Client: Which surface does my minibinder cover? The target is a tyrosine specific protein phosphatases domain-containing protein from Actinomycetota, possibly just one domain of it.

Target sequence: MSATNLLIHHLTLMTTSTKENYMYPQLFSMIAPNLFQGGTDDLDVIHLPVTNNRKRTDLPFDSIVTMYAWARPADWNVQEFRYGVPDASITDIDLTRLREAVEFAYSRWKSGDRVLIRCQAGLNRSGLVTALLLIKDGHSPESAISMIRSGRGDDALFNTSFTDWLIAEAQTFLNTSPSQKAA

Starting binder: MKKLSEMKSFELGQVGKYAIKVIKPDPKGEPGPTWVQIENMEDDEVVIVEAEDADPVIEELKKL

Backbone model:
């Protein structure tokens, strides 16, 4: 490793130990390649730098699903689907809108986008949509929940209304398509 | 910049050099604020403000 690379590494460690980094737990976690789950930062929103010369590969996310109505919007250059819902019972969620969120995210994810699924804490509402994406991609509900907990921590998807529904209904939900005309 | 057809739950407008995107809470979802994103199309700078109503924000932009 060159002397220049050692200096860059040292400066990086100094900047990652700043007060801002210390005050914020990991906001986003990778759950699968190009698929991230996370919360929202009350001090700032997820913004991509806006420059005339920025390439897409310089941006952290290409597409975002936001399950929390009070989250500040993503920057203009990010595709965002917003459907804020209460972290409560699955019966409070309009399944047509949920399916649209899943279809948006899955289409973007499979086309190569870096996709973020977010809510307030990054645990339950974002976990619900992330799990549906993984189940749509061929994972069992139990495997999807385990993957999410491995990435976000043991408290992810602690909402049993969501996990019970995922186990019992997710595959039927995903197989029931209002967009069967597109298939 | 992403295509408009890939964006949901918004209204678009323009005031001079400023492009405006109004983002309202989903009518099928929880209550929440209205957001107004403002892009200066000459330099691509974007500002995001929370508003109960976009009209006052639009009227202030007309003064610029």
């Amino acid at each position: 490793m060159s002397a220049t690379n050692l200096l860059i590494h040292h400066l990086t460690l100094m900047t990652t130990s700043t007060k801002e980094n210390y005050m914020y737990p990991q906001l986003f976690s990778m759950i699968a390649p190009n698929l991230f789950q996370g919360g929202t930062d009350d001090l700032d929103v997820i913004h991509l730098p806006v420059t005339n010369n920025r390439k897409r590969t310089d941006l952290p996310f290409d597409s975002i699903v936001t399950m929390y109505a009070w989250a500040r919007p993503a920057d203009w250059n990010v595709q965002e689907f917003r459907y804020g819902v209460p972290d409560a019972s699955i019966t409070d969620i309009d399944l047509t809108r949920l399916r649209e969120a899943v279809e948006f995210a899955y289409s973007r994810w499979k086309s190569g986008d870096r996709v973020l699924i977010r809510c307030q804490a990054g645990l339950n509402r974002s976990g619900l949509v992330t799990a549906l994406l993984l189940i749509k991609d061929g994972h069992s509900p139990e495997s999807a929940i385990s993957m999410i907990r491995s990435g976000r921590g043991d408290d992810a998807l602690f909402n049993t209304s969501f996990t019970d529904w995922l186990i019992a209904e997710a595959q039927t939900f995903l197989n029931t398509s209002p967009s069967q005309k597109a298939a | 910049m992403k295509k408009l057809s890939e964006m949901k739950s918004f209204e678009l407008g323009q005031v001079g050099k400023y492009a405006i995107k109004v983002i309202k809470p989903d009518p099928k979802g929880e209550p929440g604020p209205t957001w107004v994103q403002i892009e200066n199309m000459e330099d691509d700078e974007v500002v995001i403000v929370e508003a109960e109503d976009a009209d006052p924000v639009i009227e202030e932009l007309k003064k610029l």

Consultant: Mainly the target loop from Ala69 to Trp76 and the stretch from Tyr83 to Val85. Two binder strands lie against target Pro73 and Trp76, while a binder loop pairs its charges with target Asp94, Arg97 and Arg125. Every structure and binding effect I describe is computed, not measured.

Client: What do Lys2Leu and Met7Trp together do to the binder's predicted affinity?

Consultant: Nothing meaningful; it holds steady in the prediction. Neither original loop residue has a lasting contact with the target. The binder shifts, but its Leu2 still makes none and its Trp7 only grazes target Arg97, so the added hydrophobic surface apparently goes unused. The starting design remains the current lead.

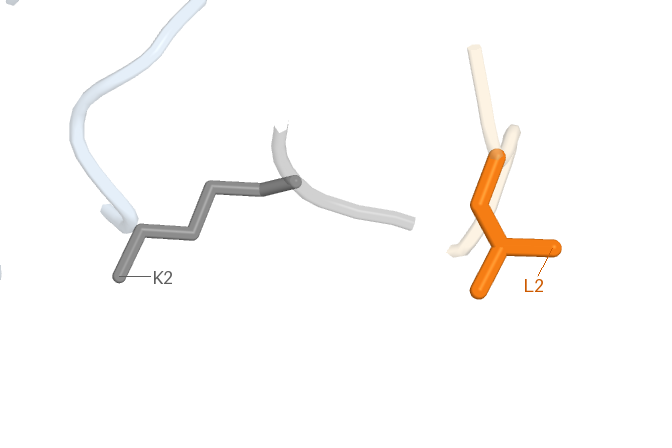
Lys2Leu, with the old binder overlaid on the new pose, the old side chain gray and the new one orange; target residues, blue elsewhere, are too distant to appear. Throughout, dashed lines are the polar contacts of just the one model drawn; the text follows the consensus of the predictions, so the two can differ.

Client: Tell me what Asp26Leu does to modelled affinity.

Consultant: It is predicted to lower it. In the binder's loop, Asp26 rests against target Tyr83 and forms a salt bridge with target Arg97. Leucine touches both but cannot pair with a charge. Binder Lys28 also loses its bridge to target Asp94 and its contact with Arg97. Lost charge pairing is the likely cost, and the aspartate stays.

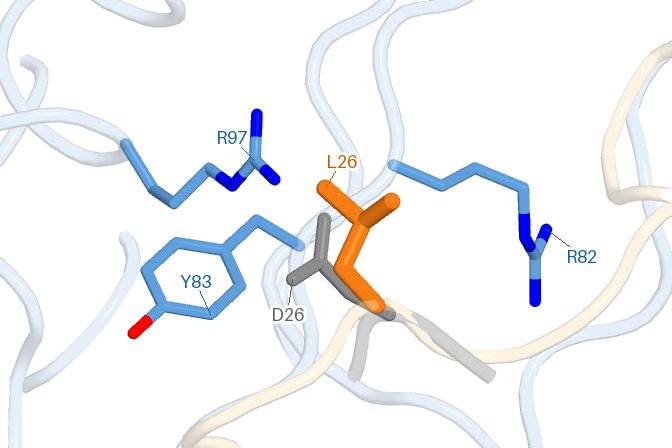
Asp26Leu beside target Arg82, Tyr83 and Arg97.

Client: I only have budget for candidates expected to improve binding. Does Glu39Leu qualify?

Consultant: It qualifies; predicted binding goes up. Position 39, on the binder's third strand, lies against target Trp76 before and after, but leucine probably suits the aromatic ring better than a carboxylate does. The binder also resettles, and its Lys21 gains a hydrogen bond to the Trp76 backbone. This candidate becomes the current lead.

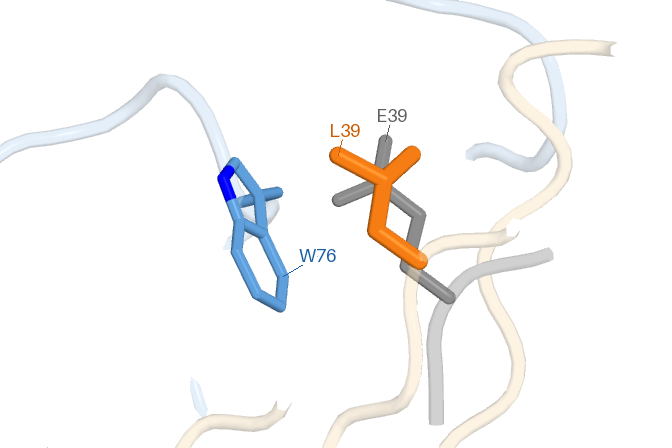
Glu39Leu beside target Trp76.

Client: Does the Asp26Glu candidate still hold onto the target as well in the prediction?

Consultant: Yes, it is expected to hold just as well. The longer acid keeps the contact with target Tyr83 and the bridge to target Arg97, suggesting that charge matters more than length here. Binder Trp35 picks up target Trp70 and Ala71, while binder Lys28 leaves Arg97. The current lead is unchanged.

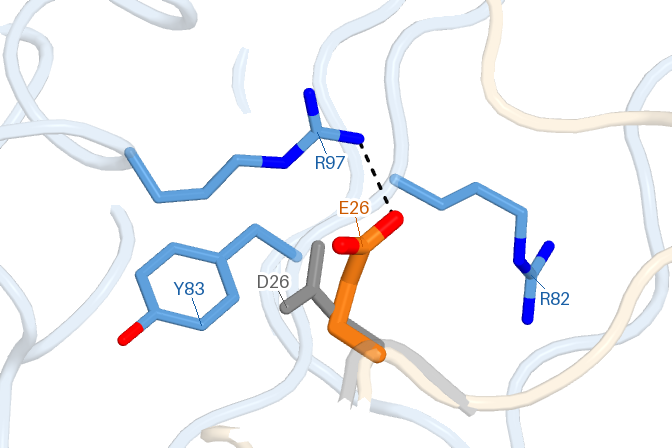
Asp26Glu with target Arg82, Tyr83 and Arg97.

Client: Say what Glu6Tyr does to the interaction.

Consultant: Nothing notable; the modelled interaction holds. Glu6, in a binder loop, has no settled partner, whereas tyrosine reaches target Phe81 and Phe104. Aromatic rings often pack well together, yet this contact brings no evident advantage, so Glu6 stays.

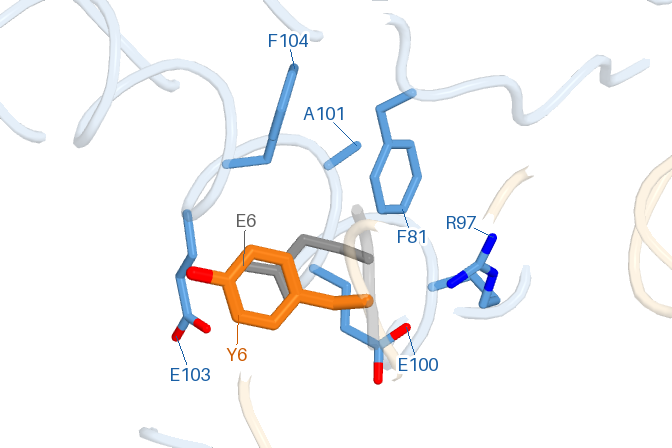
Glu6Tyr among target residues including Phe81, Arg97 and Phe104.

Client: What does Glu6Ser do to computed affinity?

Consultant: Nothing meaningful; predicted affinity is steady. Where glutamate has no stable contact, serine makes a backbone hydrogen bond to target Arg97. Binder Trp35 also meets target Ala71 and bonds to its backbone, and binder Val46 reaches target Trp76. These additions don't displace the current lead.

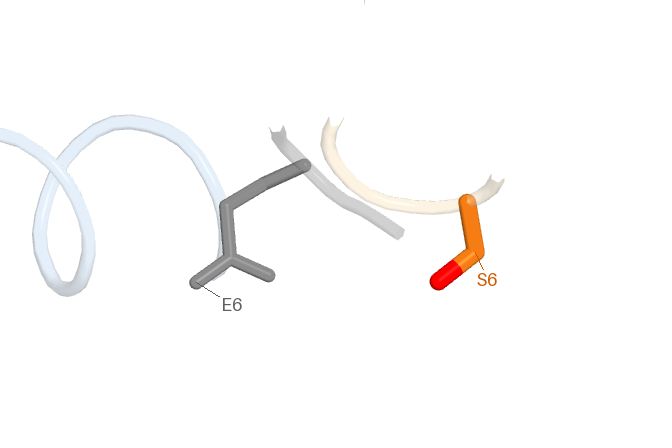
Glu6Ser, with the old binder overlaid on the new pose and no target residue near enough to draw.

Client: Tell me what Glu6Asn does to predicted affinity.

Consultant: It leaves it about unchanged in the model. Asparagine, like glutamate, finds no regular partner, although binder Trp35 gains contact with target Ala71. Binder position 6 seems to tolerate quite different side chains, and the current lead stands.

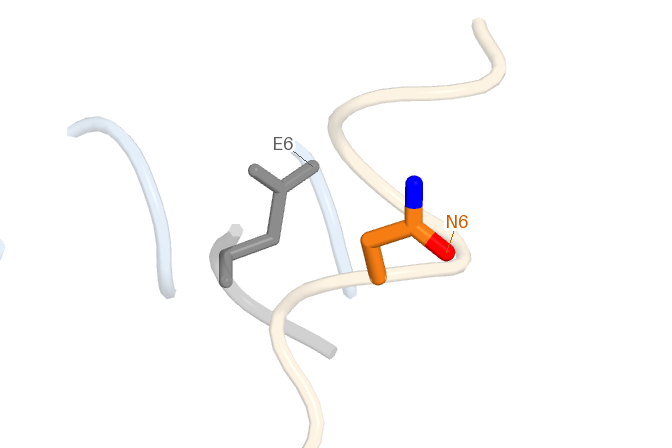
Glu6Asn, with the old binder placed on the new pose and no target residue within drawing range.

Client: Does Glu6Asn with Gln37Val earn a place in my budget?

Consultant: It doesn't; predicted binding is flat. On the binder's third strand, Gln37 hydrogen-bonds to the backbone of target Ala74 and leans on target Trp76. Valine gives up the bond but touches target Pro73 as well as Trp76, possibly an even trade. In the altered pose, binder Asn6 meets target Phe81 and binder Trp35 meets target Ala71. Neither substitution is kept.

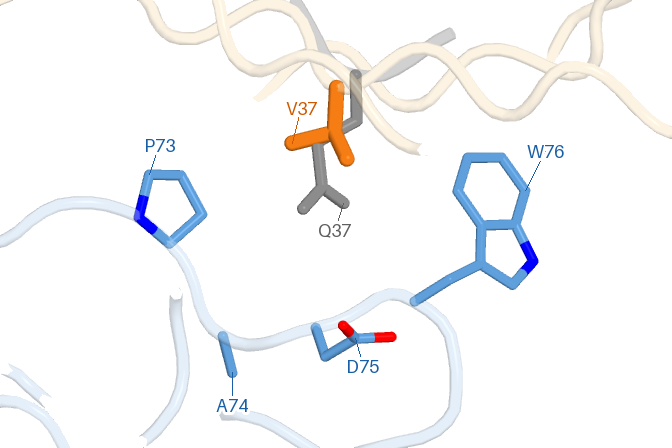
Gln37Val with target Pro73, Ala74, Asp75 and Trp76.

Client: Is the Ile20Leu candidate expected to hold on as well as the current lead?

Consultant: Yes, just as well, by prediction. Either side chain, on the binder's second strand, only brushes target Trp76, so exchanging these similar hydrophobic residues presumably changes little. Ile20 stays.

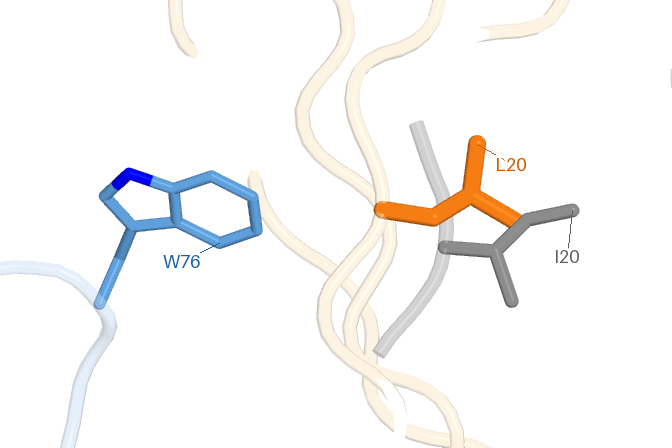
Ile20Leu near target Trp76.

Client: Say what Leu39Asp does to the interaction.

Consultant: It loosens the predicted interaction. Aspartate still touches target Trp76 and forms a salt bridge with target Arg56, but sits near the like charge of target Asp75. The binder moves, and its Lys21 loses both its hydrogen bond and its packing with Trp76. New contacts from binder Trp35, Asp43 and Asp44 to target Ile46, Arg56 and Lys55, respectively, don't compensate. Both acids fare worse than leucine here, which suggests a preference for a nonpolar side chain. Leu39 stays.

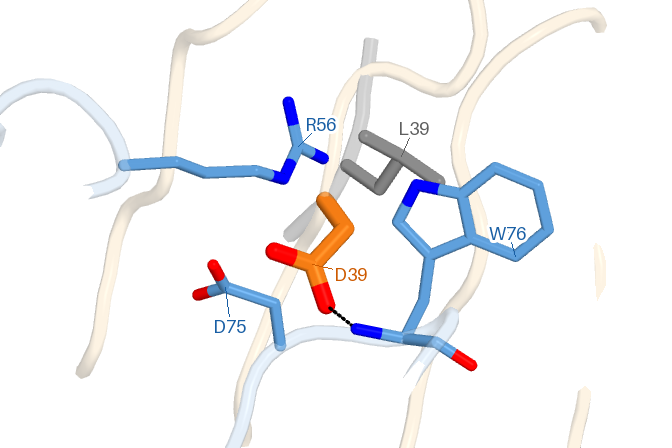
Leu39Asp with target Arg56, Asp75 and Trp76, the old binder overlaid on the new pose.

Client: What do Ser9Trp and Gln37Phe together do to modelled affinity?

Consultant: They lower it in the prediction. Ser9, in a binder loop, touches target Phe81 and Arg82 and hydrogen-bonds to the latter's backbone; tryptophan keeps none of that. Binder Phe37 lies against target Pro73 and Trp76 but lacks glutamine's bond to target Ala74. The pose changes, and binder Lys21 loses its bond to Trp76. The bulky rings may fit poorly, but the blame can't be assigned to either alone. Neither is carried forward.

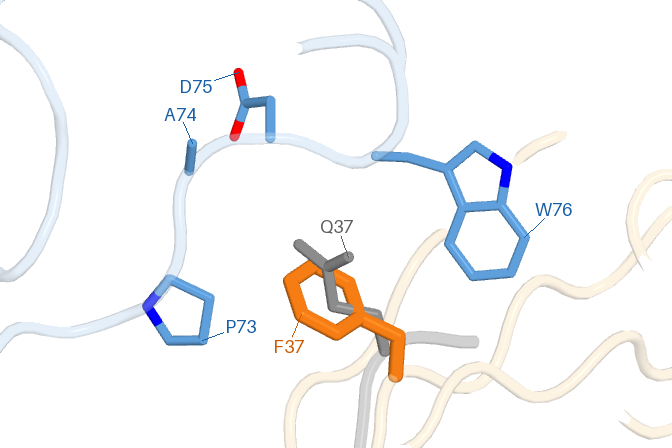
Gln37Phe with target Pro73, Ala74, Asp75 and Trp76.

Client: Does the Lys28Gln candidate keep its predicted hold on the target?

Consultant: Yes, it is modelled as holding about equally well. In the binder's loop, glutamine retains the backbone hydrogen bond to target Tyr83 but drops lysine's contacts with target Asp94 and Arg97, salt bridge included. The binder shifts and its Trp35 reaches target Ala71. The Asp94 bridge therefore looks dispensable, which points to the Arg97 bridge as the more important loss in Asp26Leu. The current lead keeps Lys28.

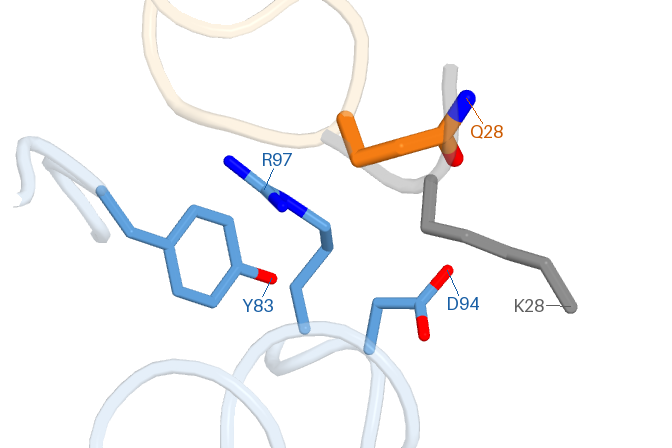
Lys28Gln with target Tyr83, Asp94 and Arg97.

Client: Does Ile48Thr qualify for my budget?

Consultant: It qualifies; computed binding goes up. On the binder's fourth strand, isoleucine touches target Pro73. Threonine keeps that contact and adds packing and a backbone hydrogen bond with target Arg72. As the binder repositions, its Phe10 meets target Arg82 and its Leu12 and Val46 meet target Trp76, though its Lys28 loses the bond to target Tyr83. The smaller, more polar residue may let the strands seat better. This candidate, which retains Leu39, is now the current lead.

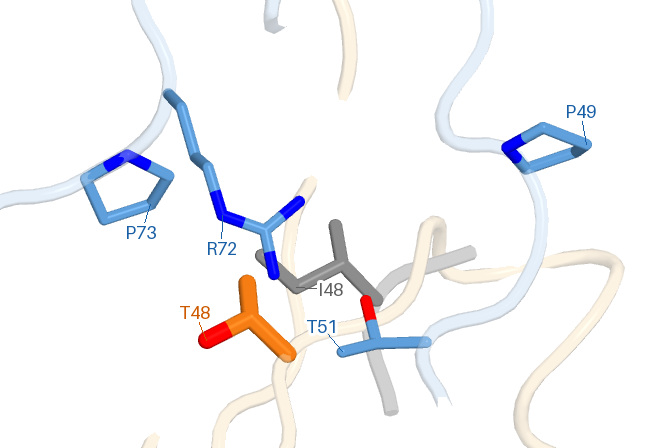
Ile48Thr with target Pro49, Thr51, Arg72 and Pro73.

Client: With Asp43Thr and Val49Met, is the binder expected to hold on as well as before?

Consultant: Yes, and even better, in the prediction. Binder loop position 43 has no persistent target contact either way. On the fourth strand, binder Val49 touches target Val50, while methionine has no steady partner. Those contacts don't explain the gain. The pose does move, and binder Asp44 settles against target Arg54 in a salt bridge, so the benefit may be indirect. Neither substitution can be credited alone, and both join the current lead.

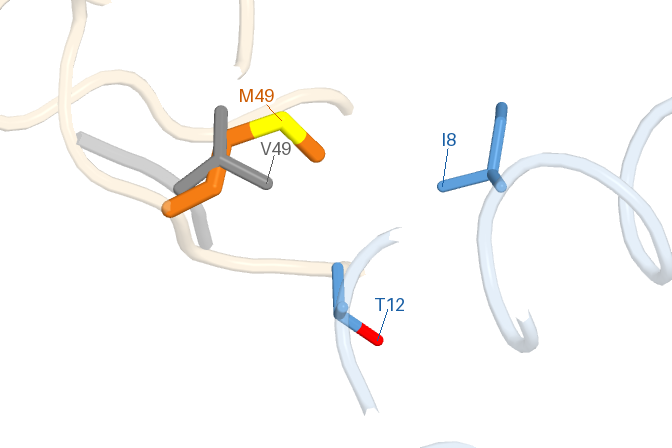
Val49Met with target Ile8 and Thr12, the old binder overlaid on the new pose.

Client: Say what Trp35Phe does to the interaction.

Consultant: It loosens the predicted interaction greatly. On the binder's third strand, phenylalanine touches target Arg72 and Pro73 just as tryptophan does. However, the binder shifts, its Phe10 leaves target Glu80 and Arg82, and its Lys21 loses the bond to the backbone of target Trp76. The larger ring may support the pose that those other contacts need. Trp35 stays.

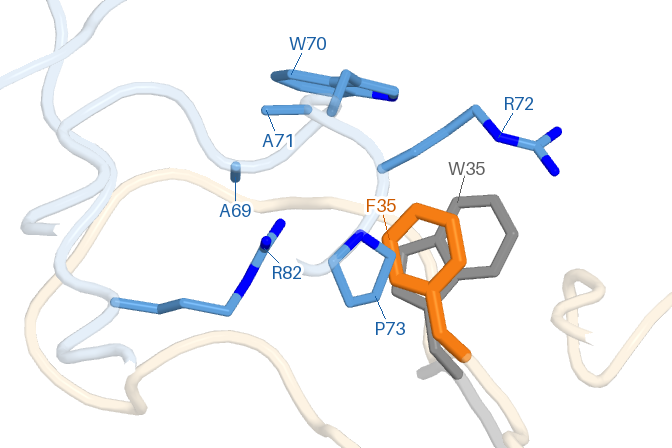
Trp35Phe among target residues including Trp70, Arg72, Pro73 and Arg82.

Client: Which candidate comes out best overall?

Consultant: The one carrying Glu39Leu, Asp43Thr, Ile48Thr and Val49Met. It is predicted to bind far better than the starting design, and its interface is modelled with confidence.

Its sequence is: MKKLSEMKSFELGQVGKYAIKVIKPDPKGEPGPTWVQILNMETDEVVTMEAEDADPVIEELKKL

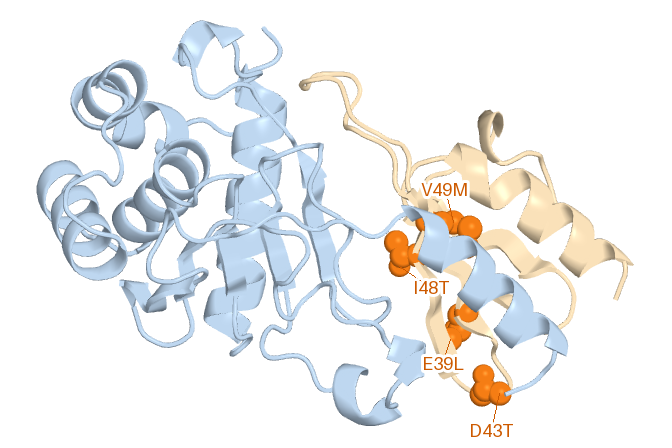
The whole final complex, with the target pale blue, the binder pale orange and the side chains that differ from the start as orange spheres.

Client: So what does this target want from a binder?

Consultant: The predictions favor a largely nonpolar face over target Pro73 and Trp76. Binder Leu39 lies against Trp76 along with Leu12, Ala19 and Val46, while binder Ile23, Trp35 and Thr48 cover Pro73. Position 35 does much better with tryptophan than phenylalanine, and position 48 better with threonine than isoleucine. Binder Lys21 and Gln37 add hydrogen bonds to that target loop's backbone. Loss of the Lys21 bond repeatedly accompanies weaker predicted binding, although no candidate isolates it.

Around that face, the predictions favor acids opposite the target's arginines, most clearly aspartate or glutamate at binder position 26 for target Arg97. Binder Glu30 and Asp44 also pair with target Arg125 and Arg54, respectively, though neither is varied. Binder positions 6, 20 and 28 tolerate the substitutions considered.

They argue against an acid at binder position 39, losing the charge at 26, shrinking the ring at 35, and placing bulky aromatics at 9 and 37 together.